Designing a minibinder against a Sphingomonadales restriction endonuclease

The target is a restriction endonuclease from Sphingomonadales.

Target sequence: MLVREAIENFFASPPSDAGQIANERALQLELACHFRSLGWPVRFEVGLLAPRLSGSTLKPKLNLDLLVEVEGKRVGIELKVPLNGQHPETIYSFCADIEFLESIKRSNQVDLGFCLMATSDRVFWTDSGRGSAIHNQFRAIDGLLSGIIPKPTGLRDSCVALAGSYAAAHVWKPISGNNLFQDGRFLLLEVD

Starting binder: HLDDKTPDELIEALDEAVREAAERGDGETLRRAARAVNDNDANKSDFDDLSPDQRRAILDVFDQ

Predicted complex (target, then binder):
């Protein structure tokens, strides 16, 4: 997969003169630079309509972080760079990104979809054996992101409805060096 | 012309400038933009959360 390899290569050899990533938009732009250096057109914050799955509270219109065009394929990418330690809400938001990409792929608005999380926060890949349901789905070795996922805090009626099933716990890969992230890892899931 | 823009207009200018740099294949300008966004300590992923001063600092990368 050309886009998967490009993202993996970026994290294996990050720009040596880049500073620590302080926000998601900065990583989005760094990745866009990388894709442009490969000759691939990129678009940012593309507004798309997302048909809802039964049982989901997904909004009908969402912005896609990155759209990359590779060999006639439209590749959608959603990013998360968690910096504030709100782990269950961040995992839920990542699942919402998966649902969004499933929906726009199903409606033929993209050909491939990827959800990317990059962080220095080891809590996202460390299974303590004691966590909420969403923690266990995301980071337990046999955990699976699937089905109806309720919002873990706040509004009780909110949920994400995944059509696919995703094993995230053992997918994390190290980010090379410490210039972008201190002891960082990234998680890259292809959406069904 | 940046002095004349509302916060909403600054957001639109940032989005347009980033899109234009990407379209023309100007990787150096995109890289400088990435660094300016990072250096201005924005805690959110989208431009809506940036202050007007932060937006102006980033737009200066695009000569606006």
């Amino acid at each position: 997969m050309l886009v998967r390899e490009a993202i993996e290569n970026f994290f294996a050899s990050p720009p040596s003169d880049a500073g620590q990533i302080a926000n998601e938009r900065a990583l989005q732009l760094e990745l866009a630079c990388h894709f442009r250096s490969l000759g691939w057109p990129v678009r940012f914050e593309v507004g798309l309509l997302a048909p809802r799955l039964s049982g989901s509270t997904l909004k009908p219109k969402l912005n896609l972080d990155l759209l990359v065009e590779v060999e006639g394929k439209r590749v959608g990418i959603e990013l998360k760079v968690p910096l504030n330690g709100q782990h269950p809400e961040t995992i839920y938001s990542f699942c919402a990104d998966i649902e969004f990409l499933e929906s726009i792929k199903r409606s033929n608005q993209v050909d491939l979809g990827f959800c990317l999380m990059a962080t220095s926060d080891r809590v996202f890949w460390t299974d303590s054996g004691r966590g909420s349901a969403i923690h266990n789905q995301f980071r337990a070795i046999d955990g699976l992101l699937s089905g109806i996922i309720p919002k873990p805090t706040g509004l009780r009626d909110s949920c994400v409805a995944l059509a696919g099933s995703y094993a995230a716990a053992h997918v994390w890969k190290p980010i090379s060096g410490n210039n972008l992230f201190q002891d960082g890892r990234f998680l890259l899931l292809e959406v069904d | 012309h940046l002095d004349d823009k509302t916060p909403d207009e600054l957001i639109e200018a940032l989005d347009e400038a980033v899109r234009e740099a990407a379209e023309r294949g100007d990787g150096e300008t995109l890289r400088r933009a990435a660094r300016a966004v990072n250096d201005n300590d924005a805690n959110k992923s989208d431009f809506d959360d940036l202050s007007p001063d932060q937006r102006r600092a980033i737009l200066d990368v695009f000569d606006q």

Nothing here is measured: every structure and outcome is a computational prediction.

Q: Binder Gly27, in helix 2, grazes target Cys33. How does the mutation p.Gly27Ala affect recognition of the target?

A: Predicted recognition suffers, so the starting design remains the incumbent. The model cannot place the variant reliably, leaving no contacts to explain why.

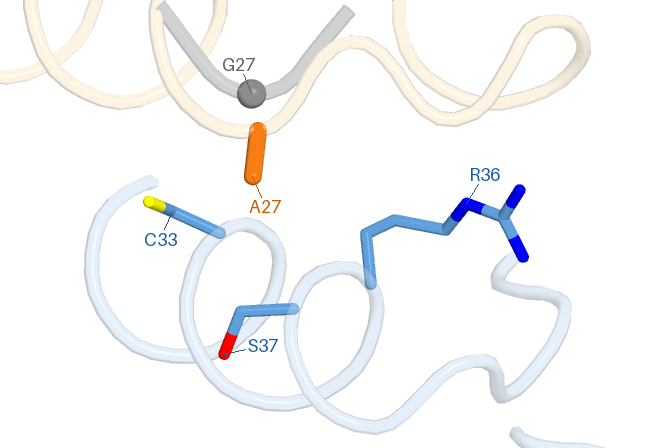
The p.Gly27Ala site, with the old residue gray, the new one orange, and target Cys33, Arg36 and Ser37 blue. Dashes in these pictures mark polar contacts in a single prediction; the description keeps to bonds found in a majority of the models.

Q: Binder Leu14 has no steady contact, Ala22 touches target Phe44 and hydrogen-bonds through its backbone to target Arg36, and binder Asp41 skims target Ala22. Does combining p.Leu14Phe, p.Ala22Leu and p.Asp41Gly sacrifice binding strength?

A: No, predicted strength improves greatly, and all three carry forward. Phe14 rests on target Arg25 and Leu29. Leu22 keeps the backbone bond and nestles against target Ala32, Arg36, Val42 and Phe44, while Gly41's backbone bonds to target Asn23. Fuller hydrophobic packing probably helps, though no single mutation can take the credit.

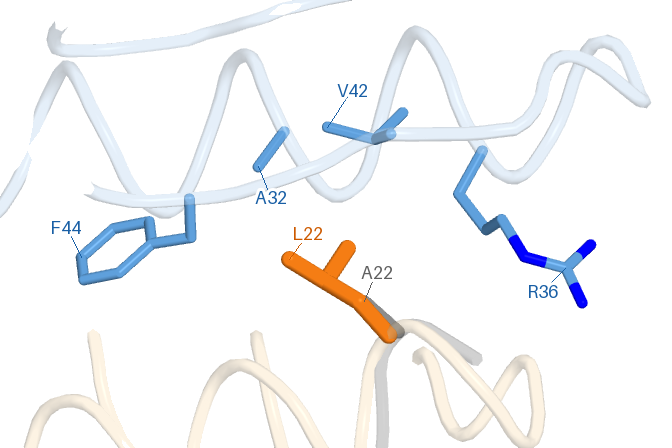
The p.Ala22Leu site with target Ala32, Arg36, Val42 and Phe44.

Q: Binder Leu30, in helix 2, sits against target Cys33. Would p.Leu30Phe hurt the binder's grip?

A: Yes, modelled binding weakens sharply, and the incumbent stays. No dependable complex emerges; perhaps the rigid ring is too bulky for the space leucine fills.

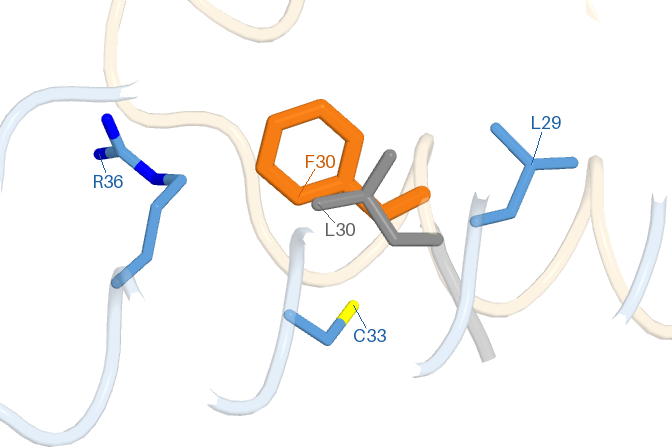
The p.Leu30Phe site with target Leu29, Cys33 and Arg36.

Q: Binder Leu22, in helix 1, contacts target Ala32, Arg36, Val42 and Phe44. What does p.Leu22Arg do to recognition?

A: Predicted recognition suffers badly, so leucine stays. The variant's placement is uncertain, plausibly because arginine brings a positive charge to a largely nonpolar patch beside target Arg36.

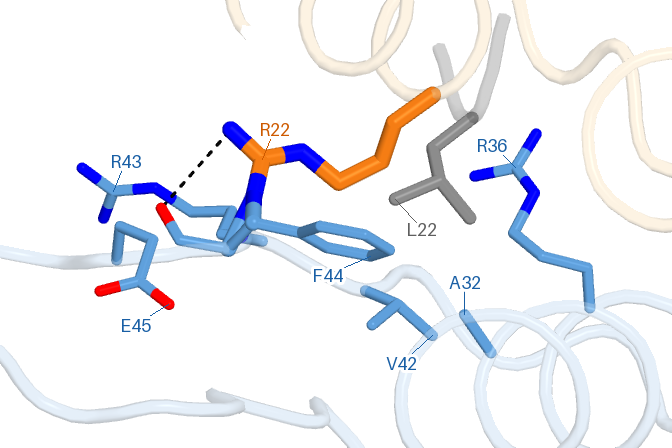
The p.Leu22Arg site with target Ala32, Arg36, Val42 and Phe44.

Q: Binder Gly27 still only brushes target Cys33. Does p.Gly27Thr cost binding strength?

A: No, computed strength improves, and threonine joins the incumbent. It lies against target Cys33 and Arg36. Since alanine fares worse than glycine, size alone is no explanation; threonine's branched shape or hydroxyl may suit this spot.

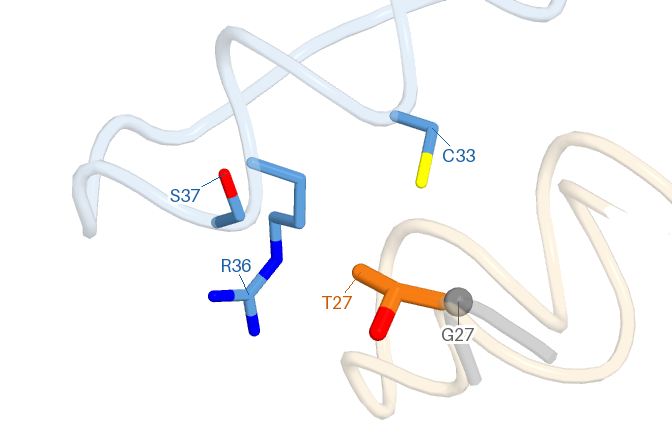
The p.Gly27Thr site with target Cys33, Arg36 and Ser37.

Q: Binder Ile11 grazes target Arg25, while binder Val37, in helix 2, meets target Asn23, Arg25, Ala26 and Leu29. Would p.Ile11Val with p.Val37Leu loosen the grip?

A: No, the predicted grip improves, and both are kept. Val11 stays marginal, and Leu37 retains those neighbours except target Leu29. Target Ala26 gains contact with binder Ala34 and loses binder Asn38. These shifts do not clearly explain the gain.

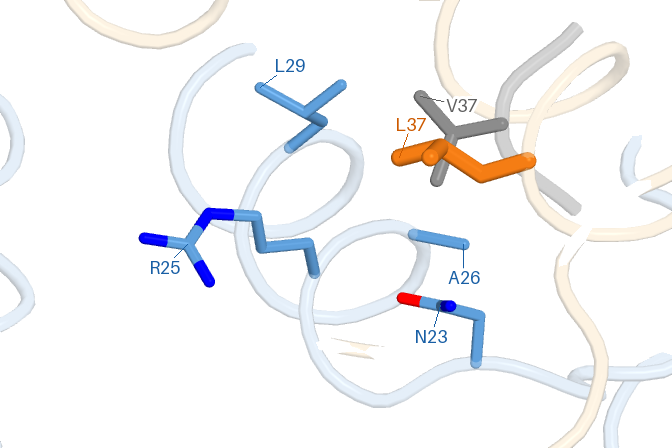
The p.Val37Leu site with target Asn23, Arg25, Ala26 and Leu29.

Q: Binder Phe14 leans on target Arg25. Binder Arg31 touches target Pro15 and Cys33 and forms salt bridges with target Asp17 and Glu30, while binder Lys44 skims target Asn23. How do p.Phe14Tyr, p.Arg31Glu and p.Lys44Arg affect recognition?

A: Modelled recognition drops steeply, and the incumbent stands. Tyr14 touches target Arg25 and Phe44, and Arg44 remains peripheral. Glu31 loses both bridges and puts a negative charge near target Glu30. That reversal is the likeliest cause, though this round does not isolate it.

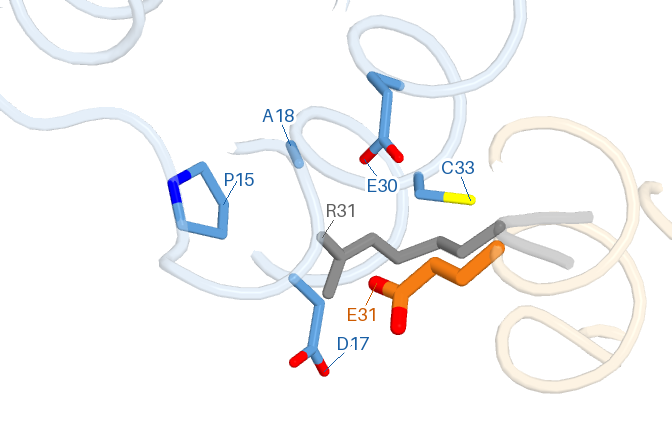
The p.Arg31Glu site with target Pro15, Asp17, Glu30 and Cys33.

Q: Binder Asp15 bridges to target Arg25 and touches target Phe44 and the similarly charged Glu45. Binder Arg31 pairs with target Asp17 and Glu30, and binder Ser45 brushes target Asn23. Do p.Asp15Trp, p.Arg31Lys and p.Ser45Thr sacrifice strength?

A: Yes, predicted strength falls, so none is kept. Lys31 preserves both bridges but loses target Pro15, Trp15 swaps its bridge for packing, and Thr45 makes little contact. Binder Phe14 loses target Arg25, and binder Arg19 loses its hydrogen bonds to the target backbone at Phe44 and Glu45. The bulky tryptophan may be displacing helix 1.

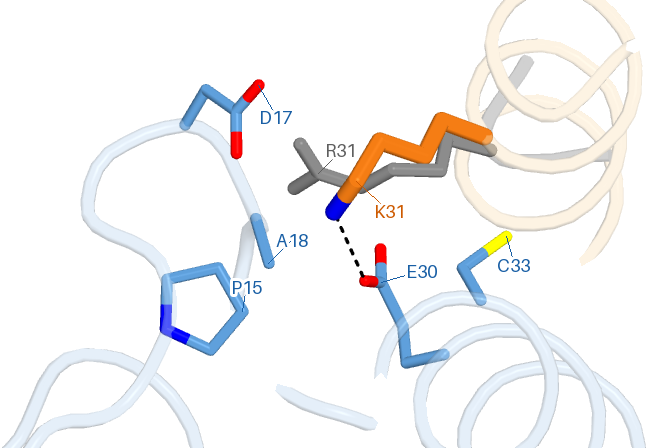
The p.Arg31Lys site with target Pro15, Asp17, Glu30 and Cys33.

Q: Binder Asp15 contacts target Arg25, Phe44 and Glu45; binder Thr27 meets target Cys33 and Arg36; binder Ala42 grazes target Ala22. Would p.Asp15Trp, p.Thr27Ile and p.Ala42Trp hurt the grip?

A: Yes, binding is expected to weaken greatly, leaving the incumbent in place. Trp15 touches target Arg25 and Phe44, Ile27 trades target Cys33 for Ser37, and Trp42 hardly engages. Binder Phe14 and Arg19 lose the same contacts as last round, which again suggests trouble with Trp15 without proving it.

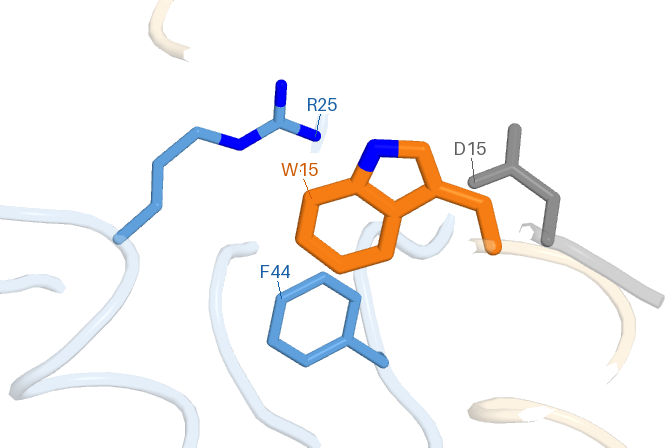
The p.Asp15Trp site with target Arg25 and Phe44, the old binder overlaid on the new pose.

Q: Binder Leu22 now rests on target Ala32, Val42 and Phe44, its backbone bonded to target Arg36. How does p.Leu22Arg affect recognition in this updated design?

A: Predicted recognition again suffers severely, and leucine remains. Once more there is no reliable placement, supporting the idea that this patch prefers a nonpolar side chain.

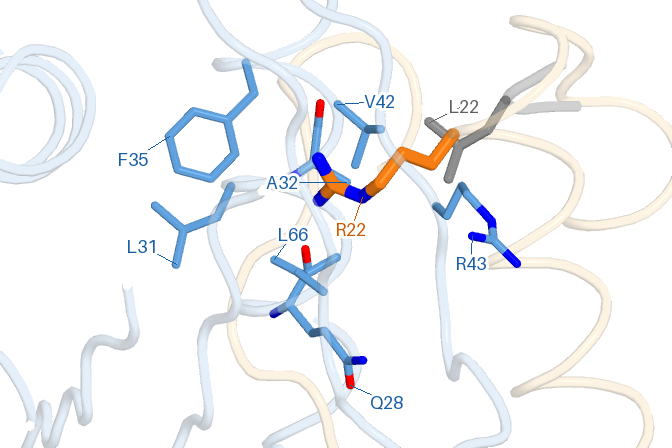
The p.Leu22Arg variant overlaid on the earlier design's pose, with target Leu31, Ala32, Phe35 and Val42.

Q: Binder Phe14 touches target Arg25, binder Thr27 meets target Cys33 and Arg36, and binder Arg31 bridges to target Asp17 and Glu30. Do p.Phe14Asp, p.Thr27Ile and p.Arg31Gln give up strength?

A: Yes, computed strength falls sharply, and all are discarded. The model finds no convincing arrangement. Removing an aromatic ring and a positive charge could both matter, but the three effects cannot be separated.

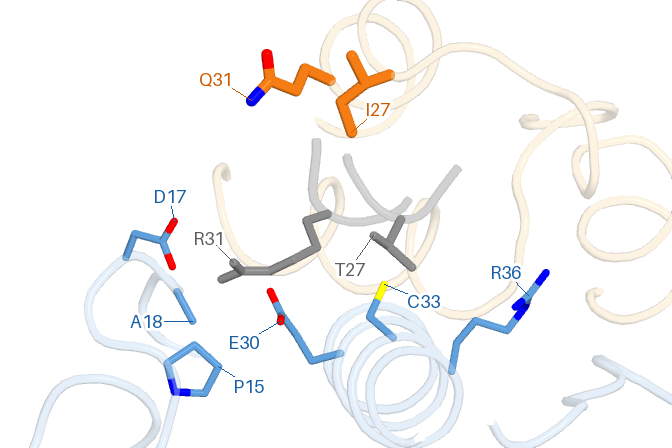
The p.Arg31Gln and p.Thr27Ile sites overlaid on the earlier design's pose, with target Asp17, Glu30, Cys33 and Arg36.

Q: Binder Leu37 lies against target Asn23, Arg25 and Ala26, and Ala42 in the binder's loop skims target Ala22. Would p.Leu37Val with p.Ala42Pro weaken the grip?

A: Yes, the modelled grip weakens, so the incumbent holds. Pro42's backbone bonds to target Asn23, but Val37 reaches only target Arg25, and binder Arg31 loses its bridge to target Glu30. Valine reaches more of this surface in earlier designs, so proline's rigidity may share the blame.

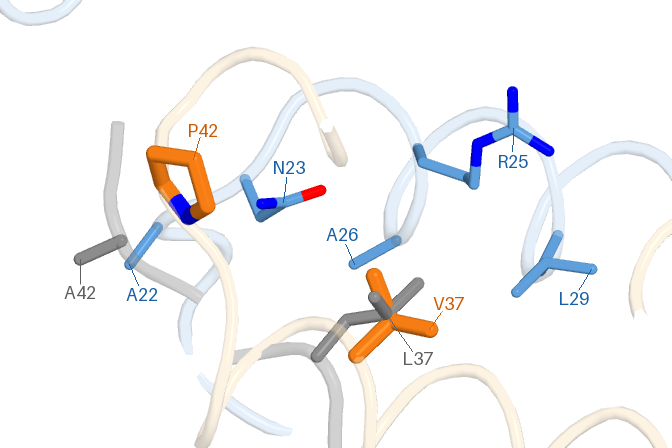
The p.Leu37Val and p.Ala42Pro sites with target Ala22, Asn23, Arg25 and Ala26.

Q: Binder Val18 sits against target Leu29 and Phe44, binder Leu37 meets target Asn23, Arg25 and Ala26, and binder Ser45 grazes target Asn23. What do p.Val18Ile, p.Leu37Met and p.Ser45Ala do to recognition?

A: Predicted recognition is much poorer, and none carries forward. Ile18 keeps the same partners, Met37 now meets target Asn23 through a backbone bond, and Ala45 stays marginal. Elsewhere, binder Ala34 loses target Ala26, while binder Arg35 gains a bridge to target Asp17. The contacts do not explain so large a drop.

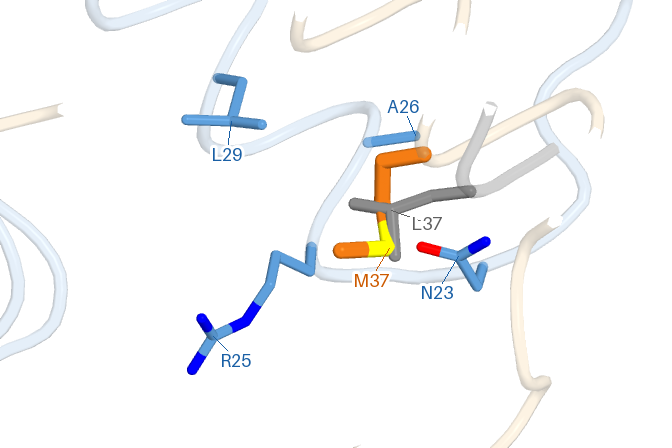
The p.Leu37Met site with target Asn23, Arg25, Ala26 and Leu29.

Q: Binder Val18 and Leu37 have those same contacts, and binder Glu23's backbone bonds to target Arg36. Do p.Val18Asp, p.Glu23Leu and p.Leu37Phe sacrifice strength?

A: Yes, predicted strength plunges, and the incumbent stays. No trustworthy complex results. Placing aspartate against nonpolar target Leu29 and Phe44 is probably costly, though the other mutations may contribute.

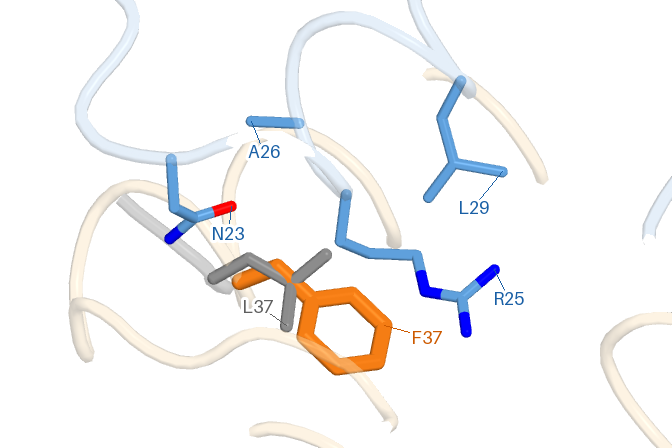
The p.Leu37Phe site with target Asn23, Arg25, Ala26 and Leu29.

Q: Binder Ala13 in helix 1 and Arg55 in helix 3 have no steady target contact. Binder Asp15 bridges to target Arg25 but lies close to target Glu45. Would p.Ala13Leu, p.Asp15Asn and p.Arg55Ala hurt the grip?

A: No, the computed grip improves, making this the incumbent. Asn15 gives up the bridge but still touches target Phe44 and Glu45, and binder Lys44 gains a backbone bond to target Asn23. Relief of charge repulsion is a plausible reason, although Leu13 and Ala55, still off the interface, could act indirectly.

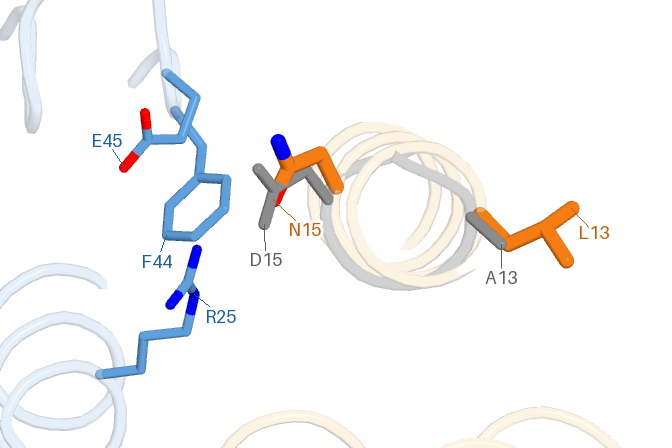
The p.Asp15Asn and p.Ala13Leu sites with target Arg25, Phe44 and Glu45.

Q: Binder Arg31 touches target Pro15 and Cys33 and bridges to target Asp17 and Glu30. How does p.Arg31Glu alone affect recognition?

A: Predicted recognition suffers, so arginine is retained. Glu31 keeps target Cys33 but loses both bridges and sits near target Glu30. With the mutation isolated, the case that this acidic patch prefers a positive partner is stronger.

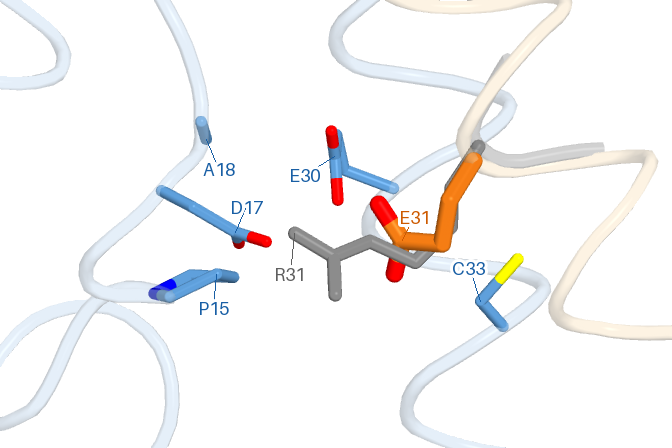
The p.Arg31Glu site with target Pro15, Asp17, Glu30 and Cys33.

The best design overall carries p.Ile11Val, p.Ala13Leu, p.Leu14Phe, p.Asp15Asn, p.Ala22Leu, p.Gly27Thr, p.Val37Leu, p.Asp41Gly and p.Arg55Ala. It is predicted to bind far better than the start, with a confidently modelled interface.

Final binder: HLDDKTPDELVELFNEAVREALERGDTETLRRAARALNDNGANKSDFDDLSPDQARAILDVFDQ

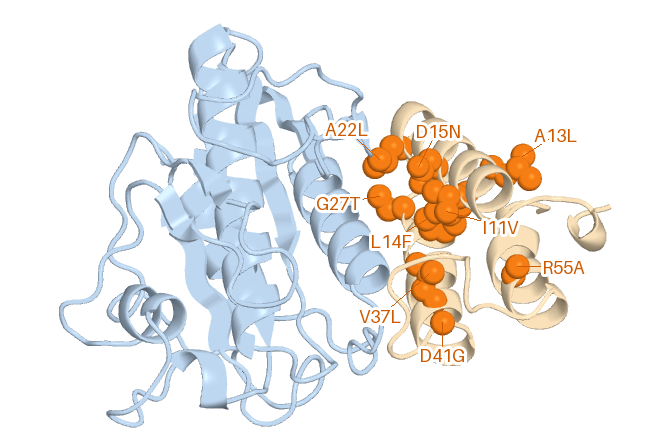
The final complex, with the target pale blue, the binder pale orange, and side chains that differ from the start as orange spheres.

Against this target, the predictions favor a nonpolar face on binder helix 1: Phe14 against target Arg25 and Phe44, Val18 against target Leu29 and Phe44, and Leu22 against target Ala32 and Val42. Beside these, they favor a modest, neutral side chain at position 15, near target Glu45, with binder Arg19 bonding to the target backbone.

On helix 2, they favor Thr27 and Leu30 against target Cys33, positive Arg31 facing target Asp17 and Glu30, and Leu37 over target Arg25 and Ala26. Binder Ala34 adds close packing, Asn38 bonds to the target backbone, and the binder's loop offers backbone hydrogen bonds around target Asn23.

The predictions disfavor arginine at binder position 22, alanine at 27, phenylalanine at 30 and glutamate at 31. Tryptophan at 15 and aspartate at 14 or 18 also look unfavorable, though that evidence comes only from combined mutations.